The binder covers a patch of target surface where two helices and their neighboring loops present hydrophobic side chains alongside lysines and glutamates. The target is a 4-oxalocrotonate tautomerase domain-containing protein from Clostridia, possibly just one domain of it, and the binder is a 93-residue miniprotein that meets it with two helices.

Target sequence: MPVVKIHISSTVLPFQKPLLVKEVRNSLVELLNIDEQIGQVILYEALPQLRNAHESRNSNFVYVEIVMYPGRSPEIKKTLLQRVCSLVSKYIEIEIKDINSCIIEIPPENWYGGITYS

Starting binder: GIEVIVKVLGETIRIELNPKTNKGLKSVEDVELDIYKQFVDAMREIRKRLGFKSLEAYKAVLESAGRRVYRAVQRMRRSGELQRFLDAVLRSN

Co-folded model of the target and the binder:
């Protein structure tokens, strides 16, 4: 059951935040071919003074975690990462190079709640 | 219908929603997000035509105009206008 965690600066415009999370969840449903009720997206905001990276990075750099079951092909996982980064770039107004993303695969026996695991 | 008008750098952005042409709207939040999406898309078109000297210059304009759109949408939400529009969409299905 995928959960996407998106870490942003608190300075991101308020109207862009719900657009981003909605379109990311829609991309999960589409690309993973899962029931539309599945998938959760959470934005995490931090004040600029609680964020740090080298000065060559955009101060609004973004980190994305996609937590999901194992078993999807490398191609699907790459497409998903590329789609999510593209949406972040569109709505946060930063370049792809300032977005880091990863997939964390968790075996089904380590998940509880949400959609049934039979 | 709903209309939000915002002037940006001599350009006029007109955001319109019509109960007869809008589909897939199932909640007041969907109506709000459709307005914001039209605004973002319009701003990206303005950026393509006019250009900006930097990403920071674009973001400053986007923030200023975006806050005006945001306030207009929140007013329409509080007044019930968004719900009345949604009701009209649902009845025209």
């Amino acid at each position: 059951m995928p959960v996407v965690k998106i870490h942003i600066s608190s300075t991101v415009l308020p109207f862009q935040k719900p657009l981003l999370v909605k379109e990311v969840r829609n991309s999960l449903v589409e690309l993973l071919n899962i029931d539309e009720q599945i998938g959760q997206v959470i934005l995490y905001e931090a004040l600029p003074q609680l964020r740090n990276a080298h000065e060559s990075r955009n101060s609004n750099f973004v980190y994305v975690e996609i937590v999901m079951y194992p078993g999807r092909s490398p191609e699907i996982k790459k497409t998903l990462l590329q789609r999510v980064c593209s949406l972040v770039s569109k709505y946060i107004e930063i370049e792809i190079k300032d977005i880091n993303s990863c997939i964390i695969e968790i075996p089904p026996e380590n998940w509880y709640g949400g959609i049934t695991y039979s | 219908g709903i209309e939000v008008i915002v002037k940006v750098l001599g350009e006029t952005i007109r955001i319109e929603l019509n109960p007869k042409t809008n589909k897939g709207l199932k909640s007041v939040e969907d109506v709000e997000l459709d307005i914001y999406k039209q605004f973002v898309d319009a701003m990206r078109e303005i950026r393509k035509r006019l250009g900006f000297k930097s990403l920071e210059a674009y973001k400053a304009v986007l923030e200023s105009a975006g806050r005006r759109v945001y306030r207009a949408v929140q007013r329409m939400r509080r007044s019930g206008e968004l719900q009345r529009f949604l009701d009209a969409v649902l009845r025209s299905n």

The structures and binding effects described here are all computed, and however plausible they look, none has been measured. Each round makes one swap in the parent, the best design so far, and is judged against it.

Round 1 puts isoleucine in place of Leu55, which sits on the binder's second helix and rests against the target's Glu93. The swap is predicted to be neutral. Isoleucine touches the same glutamate, so moving the side chain's branch point seems to matter little in this setting. The parent keeps its leucine.

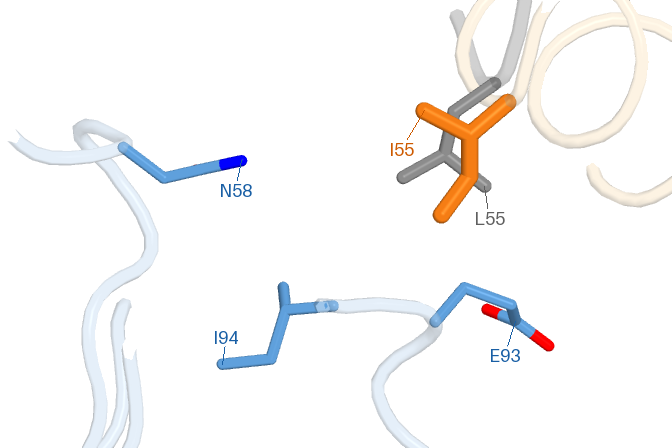
Isoleucine in place of Leu55 near Asn58, Glu93 and Ile94, with the old side chain gray, the new one orange and target residues blue. These views use one predicted model apiece and draw its polar contacts as dashes; the text follows the consensus of the predictions, so the two can differ.

In round 2, serine goes in place of Arg44, a first-helix residue lying against the target's Lys90. Computed binding holds level. Serine makes no lasting contact with the target, which suggests that this pairing of two positive side chains contributes little. Arg44 stays.

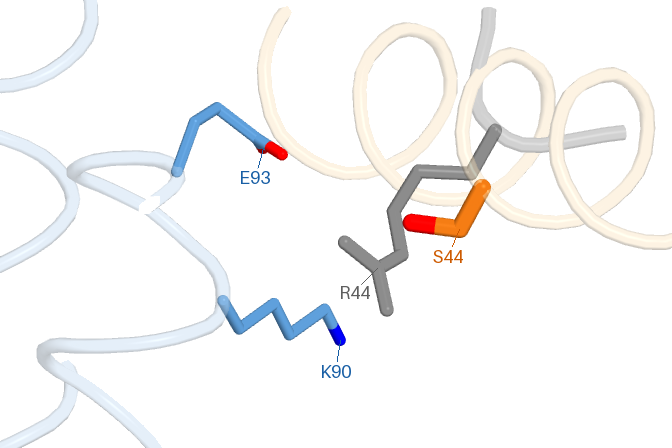
Serine in place of Arg44, with the target's Lys90 and Glu93.

Round 3 tries phenylalanine in place of Leu62, on the second helix, where leucine touches the target's Leu13, Phe15 and Glu93. Predicted binding is stronger. The ring keeps Phe15 and Glu93 and trades Leu13 for Gln16, and its broad aromatic face probably fits better beside the target's own ring. Phe62 becomes part of the parent.

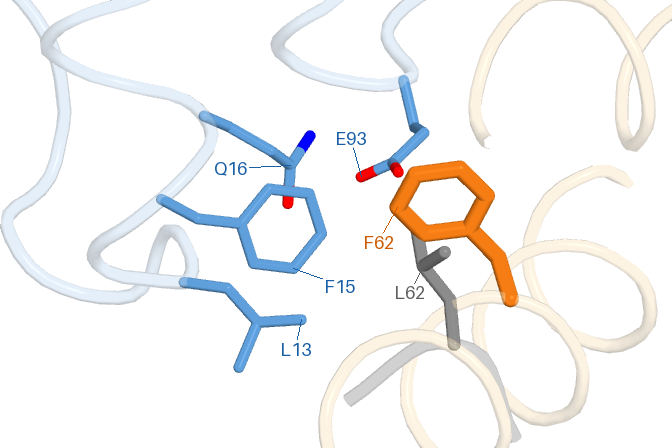
Phenylalanine in place of Leu62, with the target's Leu13, Phe15, Gln16 and Glu93.

Round 4 brings methionine in place of Tyr36, which meets the target's Phe15 from the first helix. The predicted effect is strongly negative. The model cannot place this binder on the target with confidence, so there are no new contacts to read, though a flexible chain may be a poor substitute for tyrosine's rigid, hydroxyl-bearing ring. The swap is dropped.

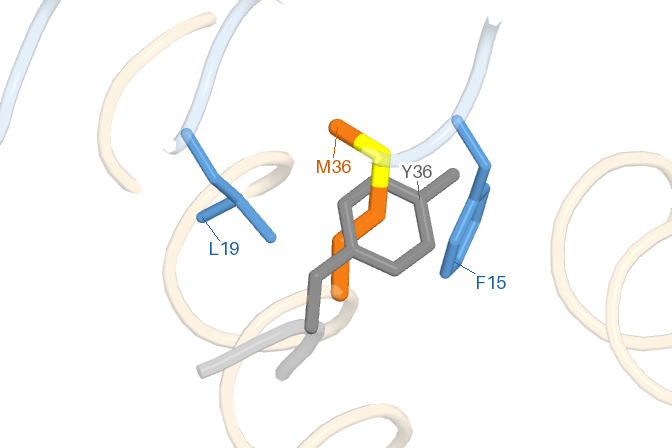
Methionine in place of Tyr36, with the target's Phe15 and Leu19.

Round 5 returns to isoleucine in place of Leu55, now in a parent carrying Phe62, where the leucine only grazes the target's Glu93 and Ile94. Computed binding goes up sharply. Isoleucine settles against Glu93, Ile94 and Glu95, and hydrogen bonds appear from the binder's Glu56 to the target's Asn58 and from the binder's Lys59 to the backbone of the target's Thr11. Only Phe62 distinguishes this from round 1, so the ring may shift the helix to where isoleucine's shape fits. Ile55 is carried forward.

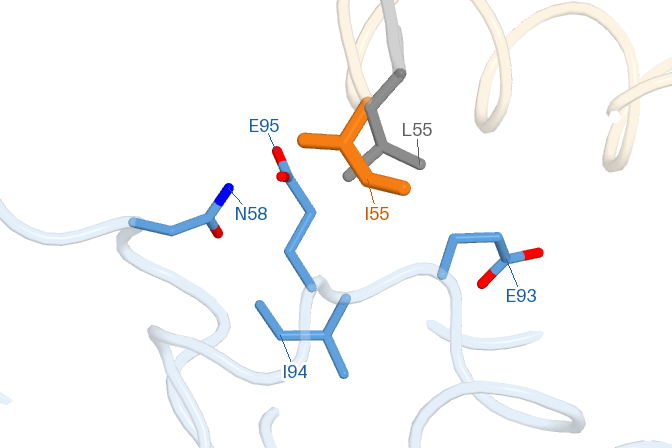
Isoleucine in place of Leu55, with the target's Asn58, Glu93, Ile94 and Glu95.

For round 6, the swap is isoleucine in place of Leu33, a first-helix residue nestled against the target's Pro18 and Leu19. It is predicted to be highly deleterious. Isoleucine touches Lys22 instead, while the binder's Lys37 leaves the like-charged Lys90 for a salt bridge with the target's Glu23. That better charge pairing apparently cannot repay the lost hydrophobic fit, and Leu33 remains.

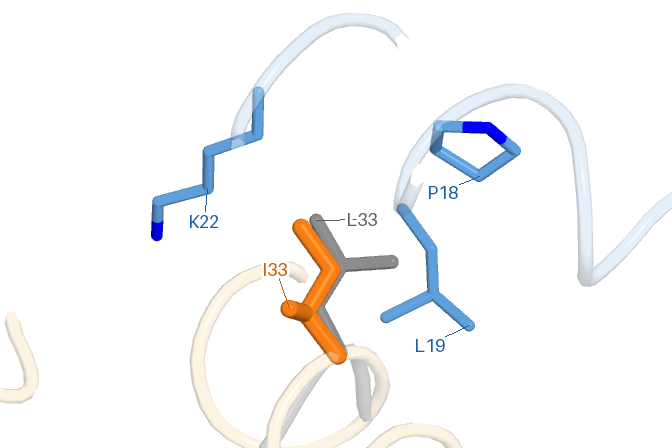
Isoleucine in place of Leu33, with the target's Pro18, Leu19 and Lys22.

Round 7 sets lysine in place of Arg78, a second-helix residue with no persistent target contact. Predicted binding is essentially unchanged. Lysine also stays clear of the target and preserves the charge, which likely explains the indifference. The parent is left as it is.

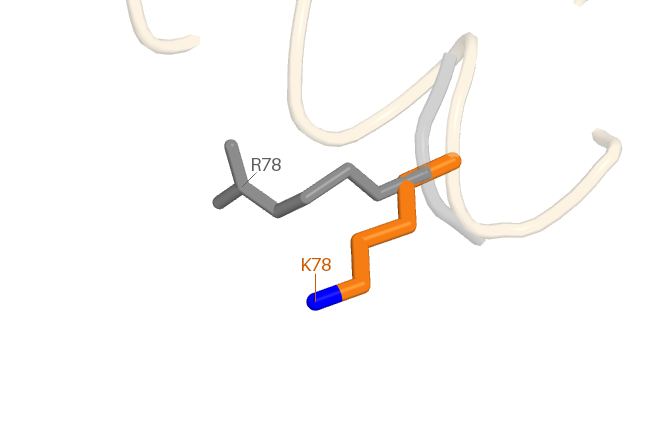
Lysine in place of Arg78, with no target residue near enough to draw.

In round 8, isoleucine stands in place of Val40, which presses on the target's Lys90 and Tyr91 from the first helix. The predicted effect is negligible. Isoleucine keeps Tyr91 and exchanges Lys90 for Phe15, so there seems to be room for an extra carbon but no reward for it. Val40 is retained.

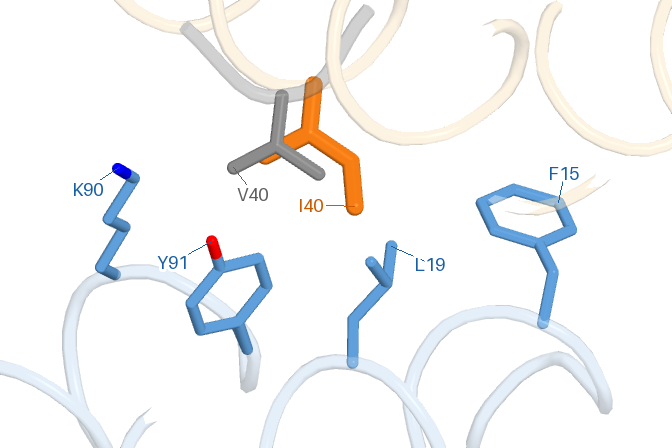
Isoleucine in place of Val40, with the target's Phe15, Leu19, Lys90 and Tyr91.

Round 9 tests phenylalanine in place of Tyr36, removing just the hydroxyl from a side chain that leans on the target's Phe15. Computed binding goes down steeply. The ring still meets Phe15 and adds Leu19, but the binder's Lys59 loses its bond to the Thr11 backbone, and its Tyr70 comes off the target's Pro14. The hydroxyl may help set how the binder sits, although the contacts show no partner for it. The tyrosine stays.

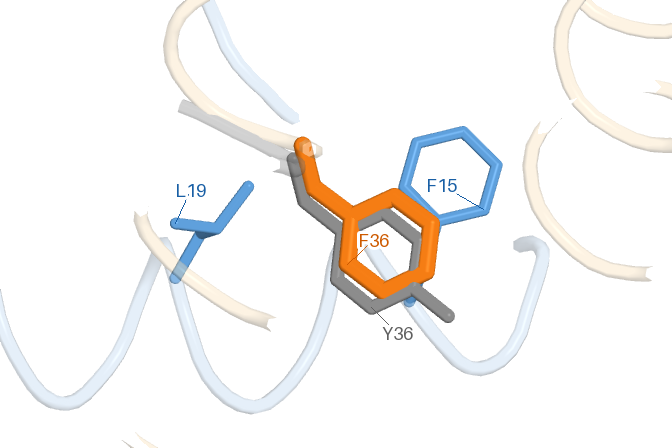
Phenylalanine in place of Tyr36, with the target's Phe15 and Leu19.

Round 10 has serine in place of Asp30, the first-helix residue that forms a salt bridge with the target's Lys22. This is predicted to be neutral. Serine finds no regular partner, so the bridge looks dispensable, as ion pairs exposed to water often are. The parent keeps Asp30.

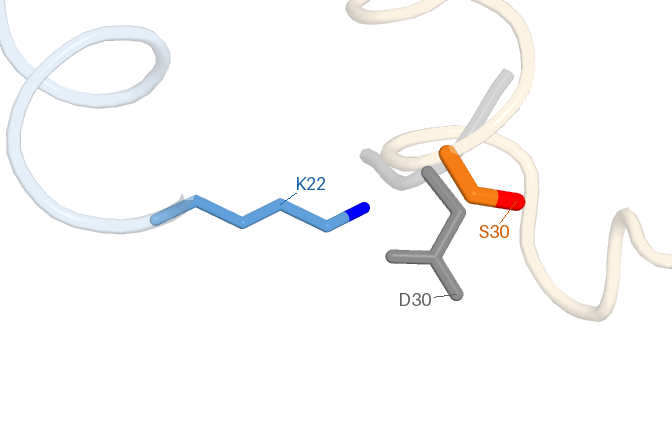
Serine in place of Asp30, with the target's Lys22.

Round 11 introduces glutamate in place of Ile55, which lies along the target's Glu93, Ile94 and Glu95. Predicted binding is much weaker. Glutamate touches Glu95 and hydrogen-bonds to the target's Asn58, but its charge sits close to the target's Glu95 and Asp98, and the hydrogen bonds from the binder's Glu56 and Lys59 disappear. Repulsion and lost packing probably both push the helix out of position. Ile55 remains.

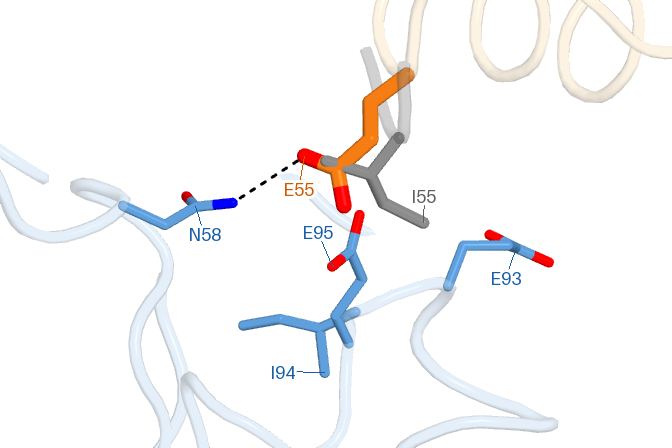
Glutamate in place of Ile55, with the target's Asn58, Glu93, Ile94 and Glu95.

In round 12, methionine goes in place of Val40, the binder's contact with the target's Lys90 and Tyr91. The predicted effect is large and negative. Methionine keeps Tyr91 and stretches to Phe15 and Gln16, while the binder's Lys59 lets go of the Thr11 backbone. Since isoleucine is tolerated here, the likely trouble is a long, unbranched chain crowding a site suited to compact ones. The swap is discarded.

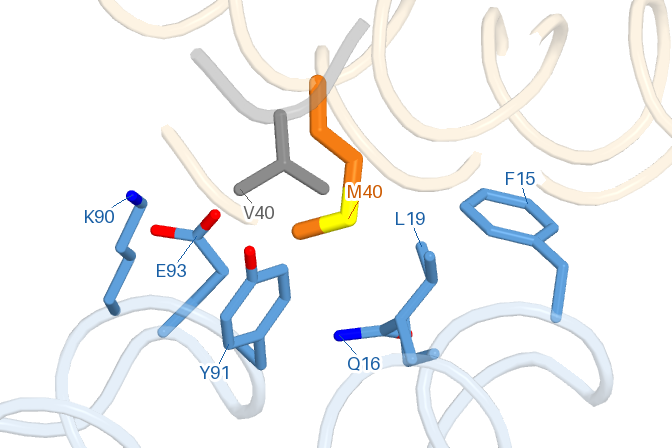
Methionine in place of Val40, with the target's Phe15, Gln16, Leu19, Lys90, Tyr91 and Glu93.

Round 13 places arginine in the first helix in place of Lys37, which touches the target's Glu23 and sits near its like-charged Lys90. Computed binding barely moves. Arginine only brushes Leu19, Glu23 and Tyr91, suggesting that neither positive side chain grips much here. Lys37 stays in the parent.

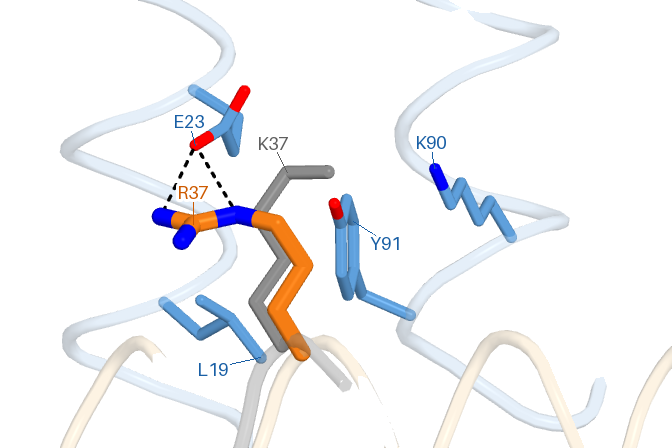
Arginine in place of Lys37, with the target's Leu19, Glu23, Lys90 and Tyr91.

Round 14 tries methionine in place of Phe39, another first-helix ring that rests on the target's Phe15. The swap is predicted to be severely deleterious. No reliable bound arrangement emerges, so the cause is uncertain, but the lost ring-to-ring packing is a reasonable suspect. Phe39 is kept.

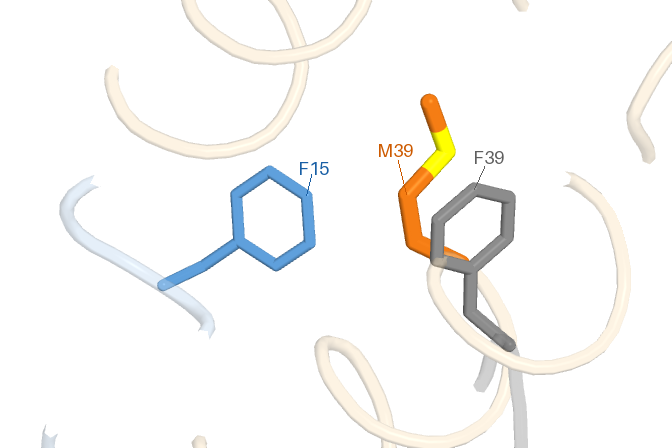
Methionine in place of Phe39, with the target's Phe15.

Round 15 puts histidine in place of Glu63, a second-helix residue that touches the target's Leu13 and lies near the like-charged Glu93. The predicted effect is positive. Histidine lies against Val12 and Leu13 and hydrogen-bonds to Glu93, and the binder's Lys59 gains a further hydrogen bond to the target's Thr11. Turning a repulsion into a bond while covering more hydrophobic surface plausibly accounts for the gain. His63 joins the parent.

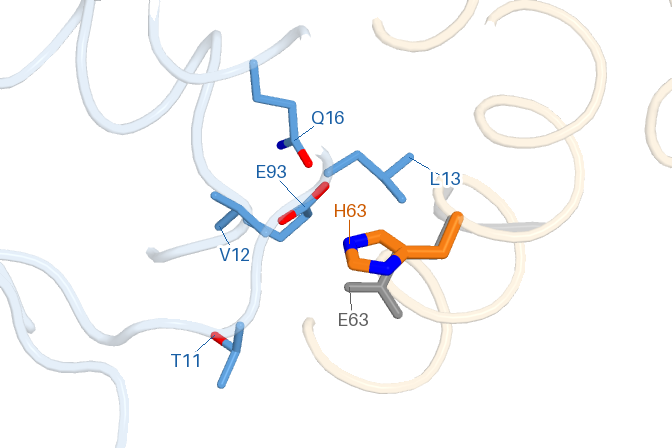
Histidine in place of Glu63, with the target's Thr11, Val12, Leu13, Gln16 and Glu93.

In round 16, lysine comes in place of Leu33, which covers the target's Pro18 and Leu19. Predicted binding is far weaker, and the model gives no trustworthy placement of the binder. A charge on this hydrophobic spot, close to the target's Lys22, is probably unwelcome, and the isoleucine result suggests that leucine's shape matters as well. The leucine stays.

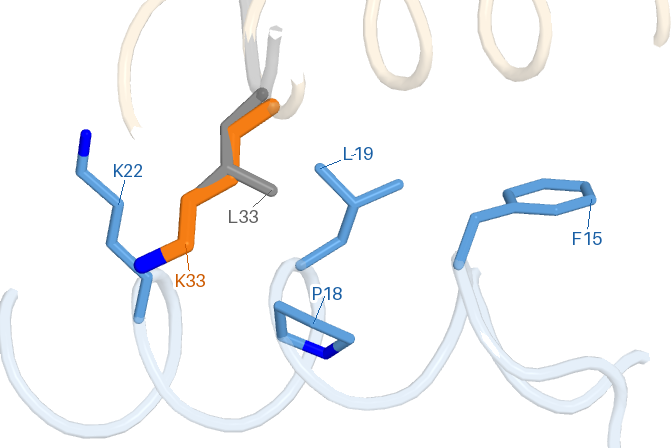
Lysine in place of Leu33, with the target's Phe15, Pro18, Leu19 and Lys22.

Round 17 revisits methionine in place of Tyr36, still against the target's Phe15, in a parent that now includes Ile55 and His63. Computed binding goes down by a wide margin. This time methionine is seen touching Phe15, but the binder's Ile55 loses the target's Glu95. As with phenylalanine, reaching Phe15 seems insufficient to do tyrosine's job, and the swap is rejected.

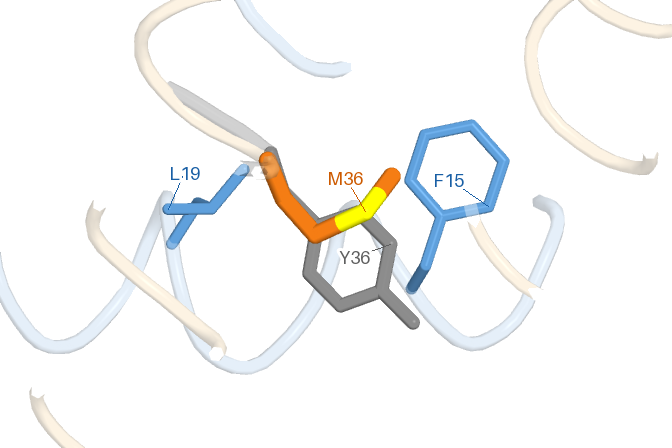
Methionine in place of Tyr36, with the target's Phe15 and Leu19.

The best design overall is the one from round 15, carrying Ile55, Phe62 and His63. Its interface is modelled with confidence, and its predicted binding is much stronger than that of the starting binder.

Final binder: GIEVIVKVLGETIRIELNPKTNKGLKSVEDVELDIYKQFVDAMREIRKRLGFKSIEAYKAVFHSAGRRVYRAVQRMRRSGELQRFLDAVLRSN

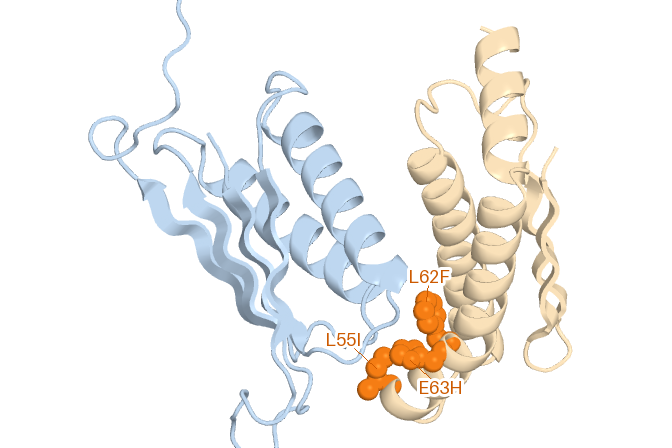
The whole final complex, with the target pale blue, the binder pale orange and the side chains that differ from the start as orange spheres.

The predictions favor a binder that surrounds the target's Phe15 with aromatic rings: tyrosine specifically at position 36, and phenylalanine at 39 and 62. They also favor leucine at 33 over the target's Pro18 and Leu19, and a compact valine or isoleucine at 40 against its Tyr91. Along the target's acidic loop from Glu93 to Glu95, they prefer isoleucine at 55, once Phe62 is present, and histidine at 63 as a hydrogen-bond partner, with the binder's Glu56 and Lys59 reaching the target's Asn58 and Thr11.

The binder's charged positions 30, 37, 44 and 78 each tolerate the one alternative tried. The swaps to avoid, by these predictions, are methionine at 36, 39 or 40, phenylalanine at 36, isoleucine or lysine at 33, and a negative charge at 55 or 63 facing the acidic loop.